The target was a bacterial acyl-CoA thioester hydrolase.

Target sequence: MSERTRPGRADFRHFLEIPTRWGDNDAYAHVNNVVYYSFFDTVVSRFLLASGAIDLRTSTVIGVVVETGCRYLAPISFPDLVTAGLRVSRVGNTSIRYEIGIFRNSEEEASAEGHFVHVYVDRETQTRPTPLPQALRDAVSPLLVAP

Starting minibinder: GRETFDSLFAELSAEAAAEGGRIRKFTLDGRRYILVVYRGRNEYIADFYSFDEDAPFRYALRLFISEADFDFDFSDNSPARRIARKKLRRAHRS

Predicted starting complex, target first:
């Protein structure tokens, strides 16, 4: 029914600028494919920390990545500026699916589109899924978009 | 810049070598993938790259597979293959 389109900046609810680094480029002079996952983790982690939903020292529930994916739509290279746009497409009992648009410099259309699934687990064991704390649900609620 | 499956394989081979990964070509449910596997702390990290030669992009799905479930060959009826099939089918639904 609906056609899939490349995301634009208007499709996202929160943004973080991430300067690329010389070492991000691979032997083909483009940002290495695996570096994109660090962009995803960075925008999610910094959002959660800034919101207070997660505190690295004191939180007893933490997010672990169980799935991530990326569509590489156009290359990015040092010294490009990355802007990571963040939204949430699903909030489950123990999990959150984050979606990220990666925008190069001032471009309106994303150069990459990714997702990042966190399952929230007890910090000590890091294996048993745990219901999302209310503070976490509240923090991500403004990022939630319709499927 | 148009990519082909072979040019993507060459690029990912260089990346895997630089990052300590193992790489192979892989077919599942009629689709060709390039699989790159890294060893994580308590699991294997399996990156499945697919490429639509008629479209201007590549797609990758990263899965985290436990030591007990992992099988680099993703043999028929292995837990690793069942996990990959479920996740990749979901990723390709539109």
């Amino acid at each position: 029914m609906s056609e899939r389109t490349r995301p634009g900046r208007a499709d996202f609810r929160h943004f973080l600028e991430i300067p690329t680094r010389w070492g991000d480029n691979d032997a083909y002079a483009h940002v290495n494919n695996v570096v994109y996952y660090s962009f995803f983790d960075t925008v999610v982690s910094r959002f959660l920390l800034a919101s207070g939903a997660i505190d690295l020292r004191t939180s007893t529930v933490i997010g672990v990545v169980v799935e991530t994916g990326c569509r590489y739509l156009a290359p990015i290279s040092f010294p490009d500026l990355v802007t990571a746009g963040l939204r949430v497409s699903r909030v489950g009992n123990t999990s959150i699916r984050y979606e990220i648009g990666i925008f190069r410099n001032s471009e309106e259309e994303a150069s990459a589109e990714g997702h990042f699934v966190h399952v929230y687990v007890d910090r000590e064991t890091q294996t048993r899924p745990t219901p999302l704390p209310q503070a976490l649900r509240d923090a991500v609620s403004p990022l939630l978009v319709a499927p | 810049g148009r990519e082909t499956f072979d040019s993507l394989f060459a690029e990912l081979s260089a990346e895997a070598a630089a990052e300590g990964g193992r790489i192979r070509k892989f077919t599942l449910d009629g689709r060709r993938y390039i699989l790159v596997v890294y060893r994580g702390r308590n699991e294997y990290i399996a990156d499945f790259y697919s490429f639509d030669e008629d479209a201007p992009f590549r797609y990758a799905l990263r899965l985290f597979i436990s030591e007990a479930d992992f099988d680099f060959d993703f043999s028929d009826n292995s837990p690793a293959r069942r996990i990959a099939r479920k996740k990749l089918r979901r990723a390709h639904r539109s």

Every structure here was computed, and every verdict on binding came from those models, not from measurement.

## Design 1: K87N

We begin in the binder's second helix, where Lys87 formed a salt bridge with the target's Glu67. With K87N, predicted affinity fell sharply, and the binder could no longer be placed reliably. Asparagine is shorter and uncharged, so it probably offered Glu67 too little in this setting.

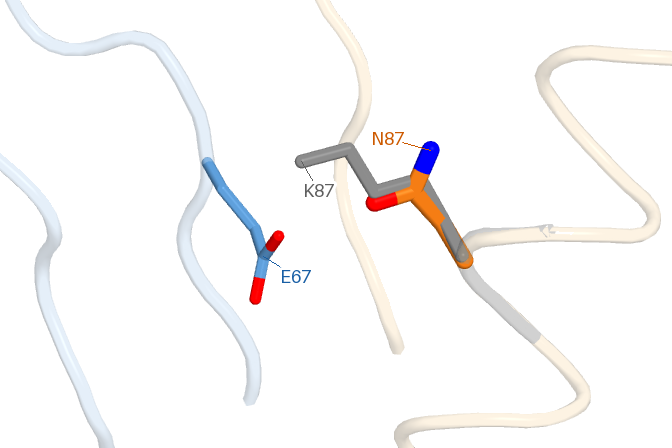
K87N overlaid on the earlier pose near target Glu67, with the old side chain gray, the new one orange and target residues blue. Dashes in these pictures mark polar contacts in a single prediction; the text goes by what most predictions agree on, which may be fewer bonds.

## Design 2: E15L+K87H

Next came E15L+K87H. Glu15, in the binder's first helix, only grazed target Asn32 and Val34, while Lys87 held its salt bridge. Predicted binding was much weaker, with no trustworthy pose. Histidine, usually neutral, may have been a poor partner for Glu67, though the leucine could also have contributed.

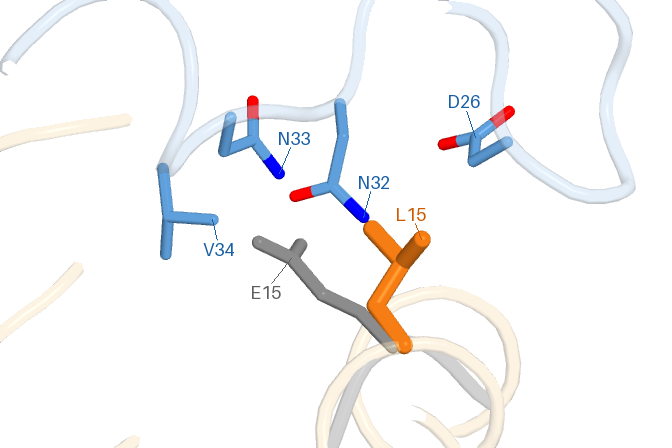
E15L overlaid on the earlier pose, with target Asp26, Asn32, Asn33 and Val34.

## Design 3: F57E+A91M

In F57E+A91M, the binder's loop residue Phe57 had rested against target Arg71 and Leu73, and Ala91, in the second helix, had no consistent partner. Computed binding went down steeply. The complex was too uncertain to reveal new contacts or to separate the two substitutions.

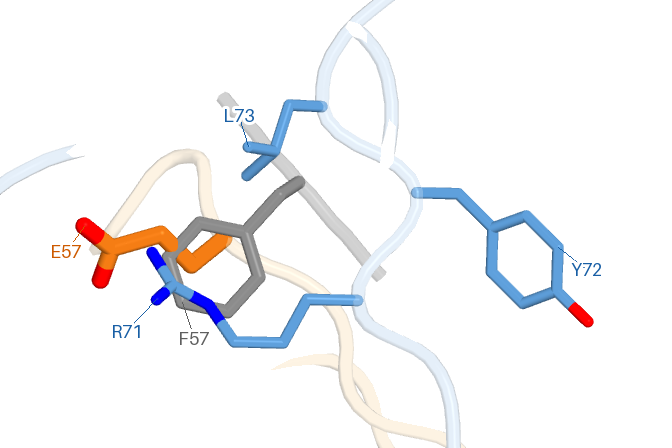
F57E overlaid on the earlier pose, with target Arg71, Tyr72 and Leu73.

## Design 4: E11A+L61N

Now consider E11A+L61N. The binder's Glu11, in the first helix, touched target Tyr28 and lay near the similarly charged Asp26; Leu61, in its fourth strand, leaned on target Glu67. This design was expected to be a far weaker binder, and its placement was unresolved. Asparagine suits strands less well than leucine, which may have mattered, but the alanine's share was unknown.

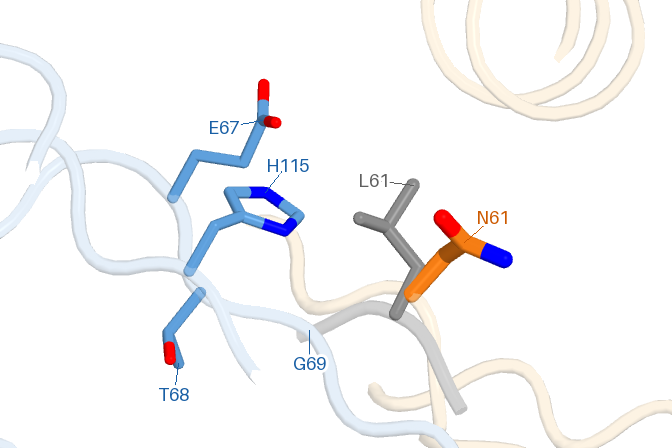
L61N overlaid on the earlier pose, with target Glu67, Thr68, Gly69 and His115.

## Design 5: L12Q+Y59F

L12Q+Y59F altered the binder's Leu12, a first-helix residue that brushed target Asn33, and Tyr59, which lay along target Cys70 and Arg71 from the fourth strand. Predicted binding was greatly reduced, and no dependable complex emerged. Perhaps the tyrosine hydroxyl mattered, or perhaps a polar glutamine disturbed the binder's own packing.

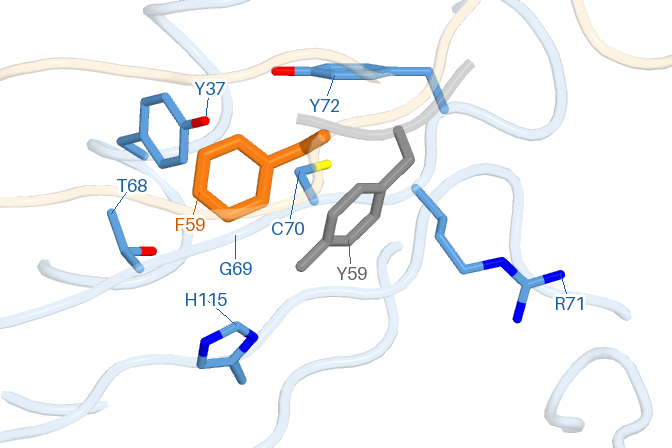
Y59F overlaid on the earlier pose, with target residues including Cys70, Arg71 and Tyr72.

## Design 6: Y49L

Y49L was a single substitution in the binder's third strand, where Tyr49 sat against Asn33 of a target helix. Predicted affinity fell a long way, leaving the pose in doubt. Leucine has no polar group to offer an asparagine amide, so it may have been a poor neighbor here.

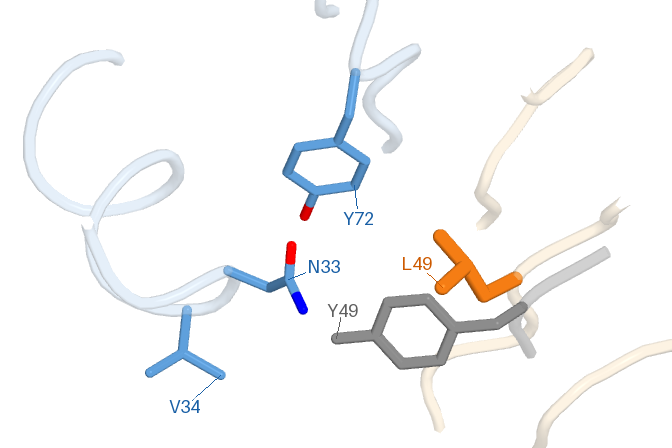
Y49L overlaid on the earlier pose, with target Asn33, Val34 and Tyr72.

## Design 7: R58S+A60Q

Both substitutions in R58S+A60Q fell in the binder's fourth strand. Arg58 hydrogen-bonded to target Asn33 and met Tyr72 through both packing and backbone pairing; Ala60 paired its backbone with target Cys70. Computed binding went down heavily, without a credible pose. Serine probably could not match arginine's reach, and glutamine may have crowded the paired strands.

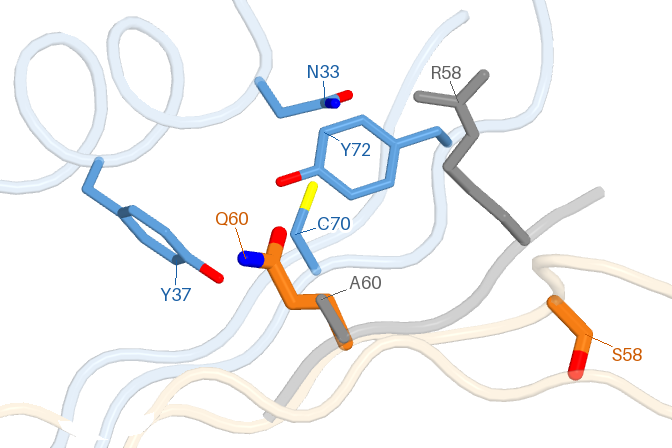
R58S+A60Q overlaid on the earlier pose, with target Asn33, Tyr37, Cys70 and Tyr72.

## Design 8: Y49E+F57E

Y49E+F57E replaced two binder aromatics: Tyr49, beside target Asn33, and Phe57, against target Arg71 and Leu73. Predicted binding was improved, and this became the incumbent.

Glu49 hydrogen-bonded to Asn33, which leucine could not have done. Glu57 formed a salt bridge with Arg71 and still touched Leu73. Elsewhere, the binder's Phe64 gained backbone pairing with target Val66, its Leu63 and Lys87 settled against Glu67, and its Glu11 left Tyr28. Matching polar partners plausibly helped, though neither glutamate was tested alone. Notice that F57E had also appeared in design 3, so its company evidently mattered.

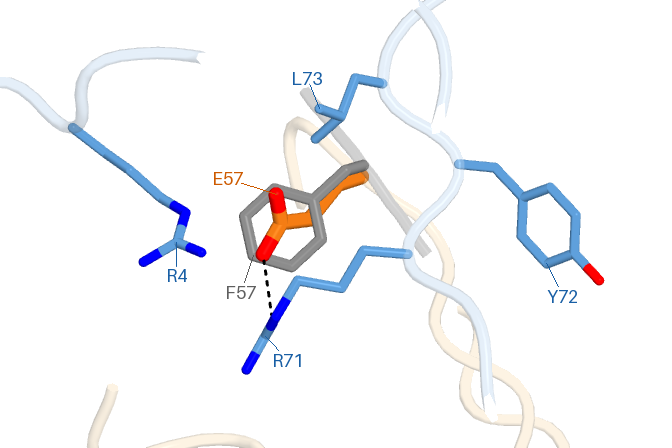
F57E with target Arg4, Arg71, Tyr72 and Leu73.

## Design 9: A60S+K87S

A60S+K87S was built on that incumbent. The binder's Ala60 paired with target Cys70 and touched Tyr72, and Lys87 still had its salt bridge to Glu67. Predicted affinity rose, and both serines were carried forward.

Ser60 kept alanine's contacts, Ser87 hydrogen-bonded to Glu67, and the binder's Glu11 was no longer close to target Asp26. So the salt bridge was dispensable here. Serine may have fitted where asparagine and histidine had not, but the background had changed too, and either substitution could have supplied the gain.

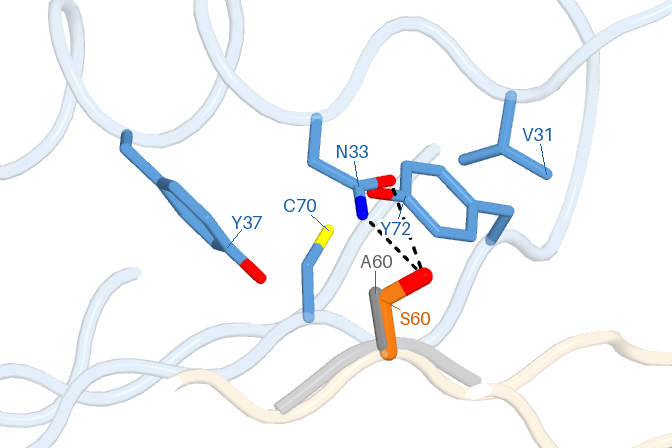
A60S with target Val31, Asn33, Tyr37, Cys70 and Tyr72.

## Design 10: E11W

By now the binder's Glu11 lay against target His30. With E11W, the design was expected to be a stronger binder, and it took over as incumbent. Yet the tryptophan made no persistent contact with the target, so the contacts did not explain the gain.

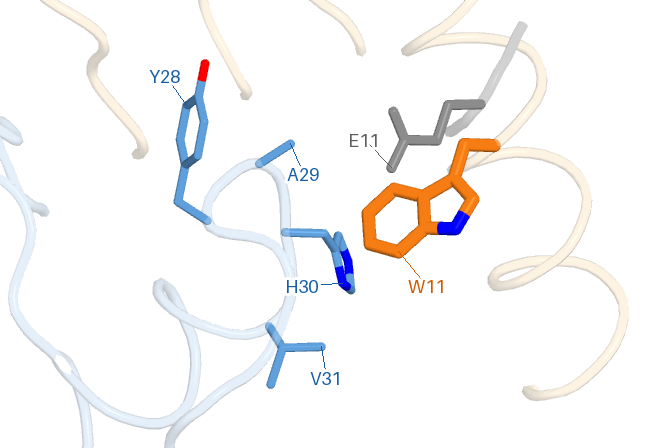
E11W with target Tyr28, Ala29, His30 and Val31.

## Design 11: L12I+L63F

For L12I+L63F, the binder's Leu12 had no regular target partner, while Leu63, in the fourth strand, touched target Glu67. Predicted binding was far weaker. Ile12 stayed clear of the target and Phe63 still met Glu67, but the binder's Arg90 now approached the target's own Arg90. That repulsion may have contributed, as might strain from the bulkier ring or the branched isoleucine.

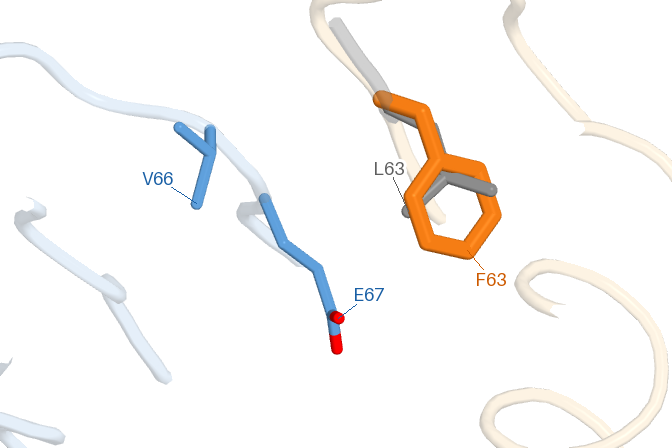
L63F with target Val66 and Glu67.

## Design 12: R90M

R90M changed the binder's Arg90, in the second helix, which sat near another positive charge, target Arg97. Computed binding went down. Met90 made only glancing contact with Arg97. Removing an apparent repulsion had not helped, and the contacts left the reason unclear.

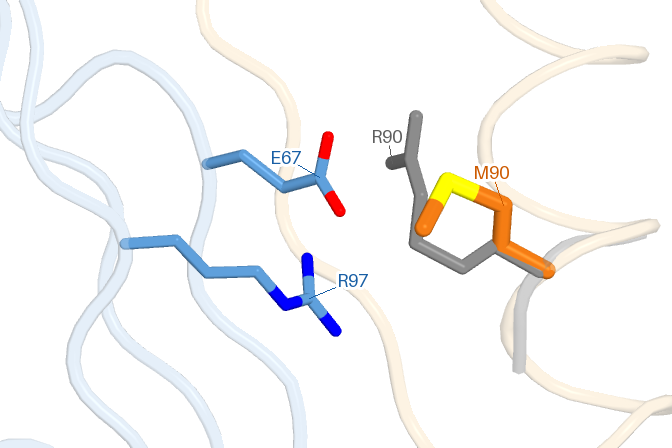
R90M with target Glu67 and Arg97.

## Design 13: R58L+R90S

R58L+R90S exchanged two binder arginines: Arg58, which engaged target Asn33 and Tyr72, and Arg90, near target Arg97. Predicted binding was reduced. Leu58 preserved the packing and backbone pairing with Tyr72 but lost the hydrogen bond to Asn33, and Ser90 had no lasting contact. The missing bond was a plausible cost, although replacing Arg90 alone had already lowered predicted affinity.

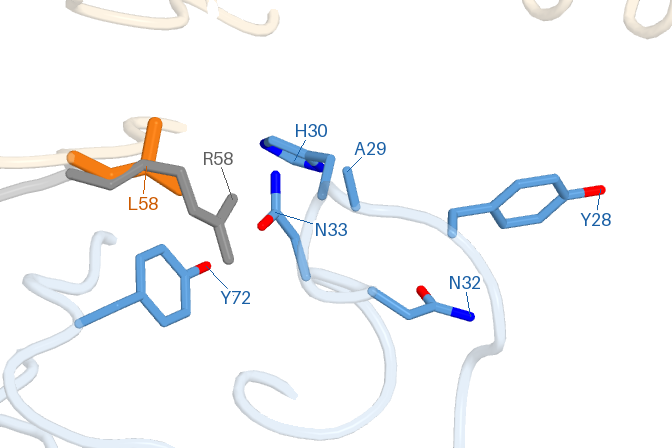
R58L with target residues including Asn32, Asn33 and Tyr72.

## Design 14: Y59D+F64L

With Y59D+F64L we return to the binder's fourth strand. Tyr59 covered target Cys70 and Arg71, and Phe64 lay against Val65 and Val66, pairing its backbone with the latter. Predicted affinity fell drastically, and the models gave no reliable arrangement. Both substitutions removed aromatic surface, and aspartate is a poor strand former, so either could have loosened the pairing.

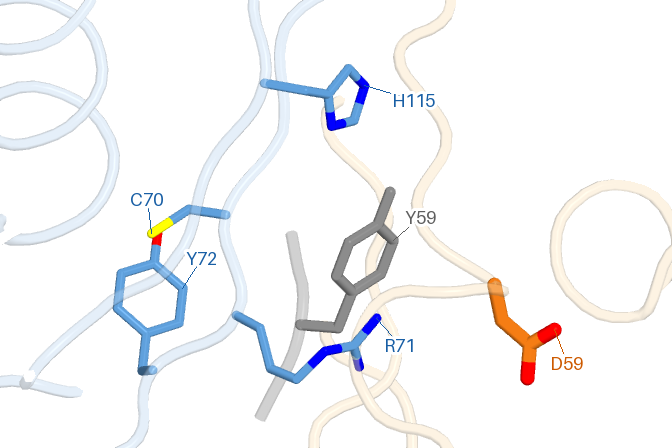
Y59D overlaid on the earlier pose, with target Cys70, Arg71, Tyr72 and His115.

## Design 15: E43R+A91M

In E43R+A91M, the binder's loop residue Glu43 had no stable target contact, and Ala91 now hydrogen-bonded through its backbone to target Arg71. Predicted binding was stronger, making this the incumbent.

Arg43 donated a hydrogen bond to the backbone of target Val65. Met91 retained the bond to Arg71 and nestled against Cys70 and His115. The binder's Arg90 also came to rest on target Arg97, while its Tyr59 lost touch with Cys70. Both longer side chains apparently reached unused surface, so neither could claim sole credit. A91M, like F57E, had fared differently in design 3.

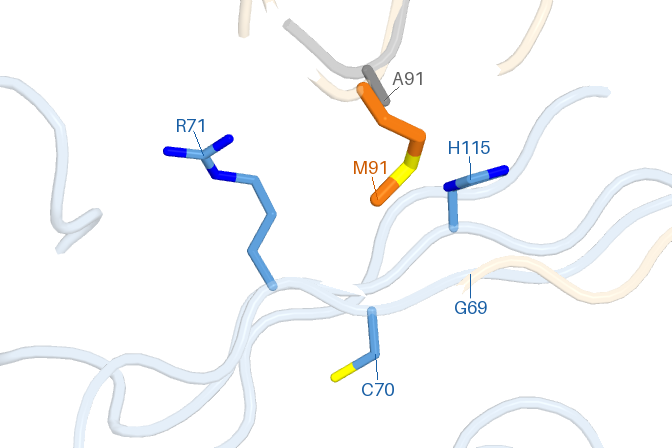
A91M with target Gly69, Cys70, Arg71 and His115.

## What the target favored

Design 15 was the best overall, with a confidently modelled interface and much stronger predicted binding than the start. It carried E11W+E43R+Y49E+F57E+A60S+K87S+A91M.

Final sequence: GRETFDSLFAWLSAEAAAEGGRIRKFTLDGRRYILVVYRGRNRYIADFESFDEDAPERYSLRLFISEADFDFDFSDNSPARRIARKSLRRMHRS

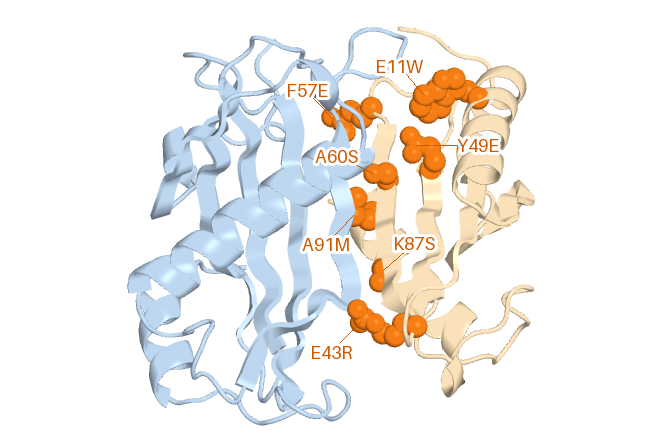
The final complex, with the target pale blue, the binder pale orange and side chains that differ from the start shown as orange spheres.

So what did the predictions favor? At the center was strand pairing, with binder positions 58, 60, 62 and 64 bonded to the backbone of target Tyr72, Cys70, Thr68 and Val66. Along that strand, the best design kept long arginines at 58 and 62, aromatics at 59 and 64, and leucines at 61 and 63. A small serine suited position 60, and in the final model it hydrogen-bonded to target Tyr37 and Tyr72.

Around the strand, the predictions favored polar partners: binder Glu49 and Arg58 for target Asn33, Glu57 for Arg71, Ser87 for Glu67, and Arg43 for the Val65 backbone. Large nonpolar side chains served at the margins, with binder Met91 against Cys70 and His115, and Trp11 reaching Tyr28 in the final model. Most of these preferences came from paired substitutions and could depend on their background.

The predictions argued against leucine at binder position 49, asparagine at 87 in the starting design, and replacing Arg90 merely because a like charge lay nearby. With less certainty about the individual culprits, they also discouraged shortening Arg58, putting glutamine at 60, or altering Leu12, Tyr59, Leu61, Leu63 and Phe64.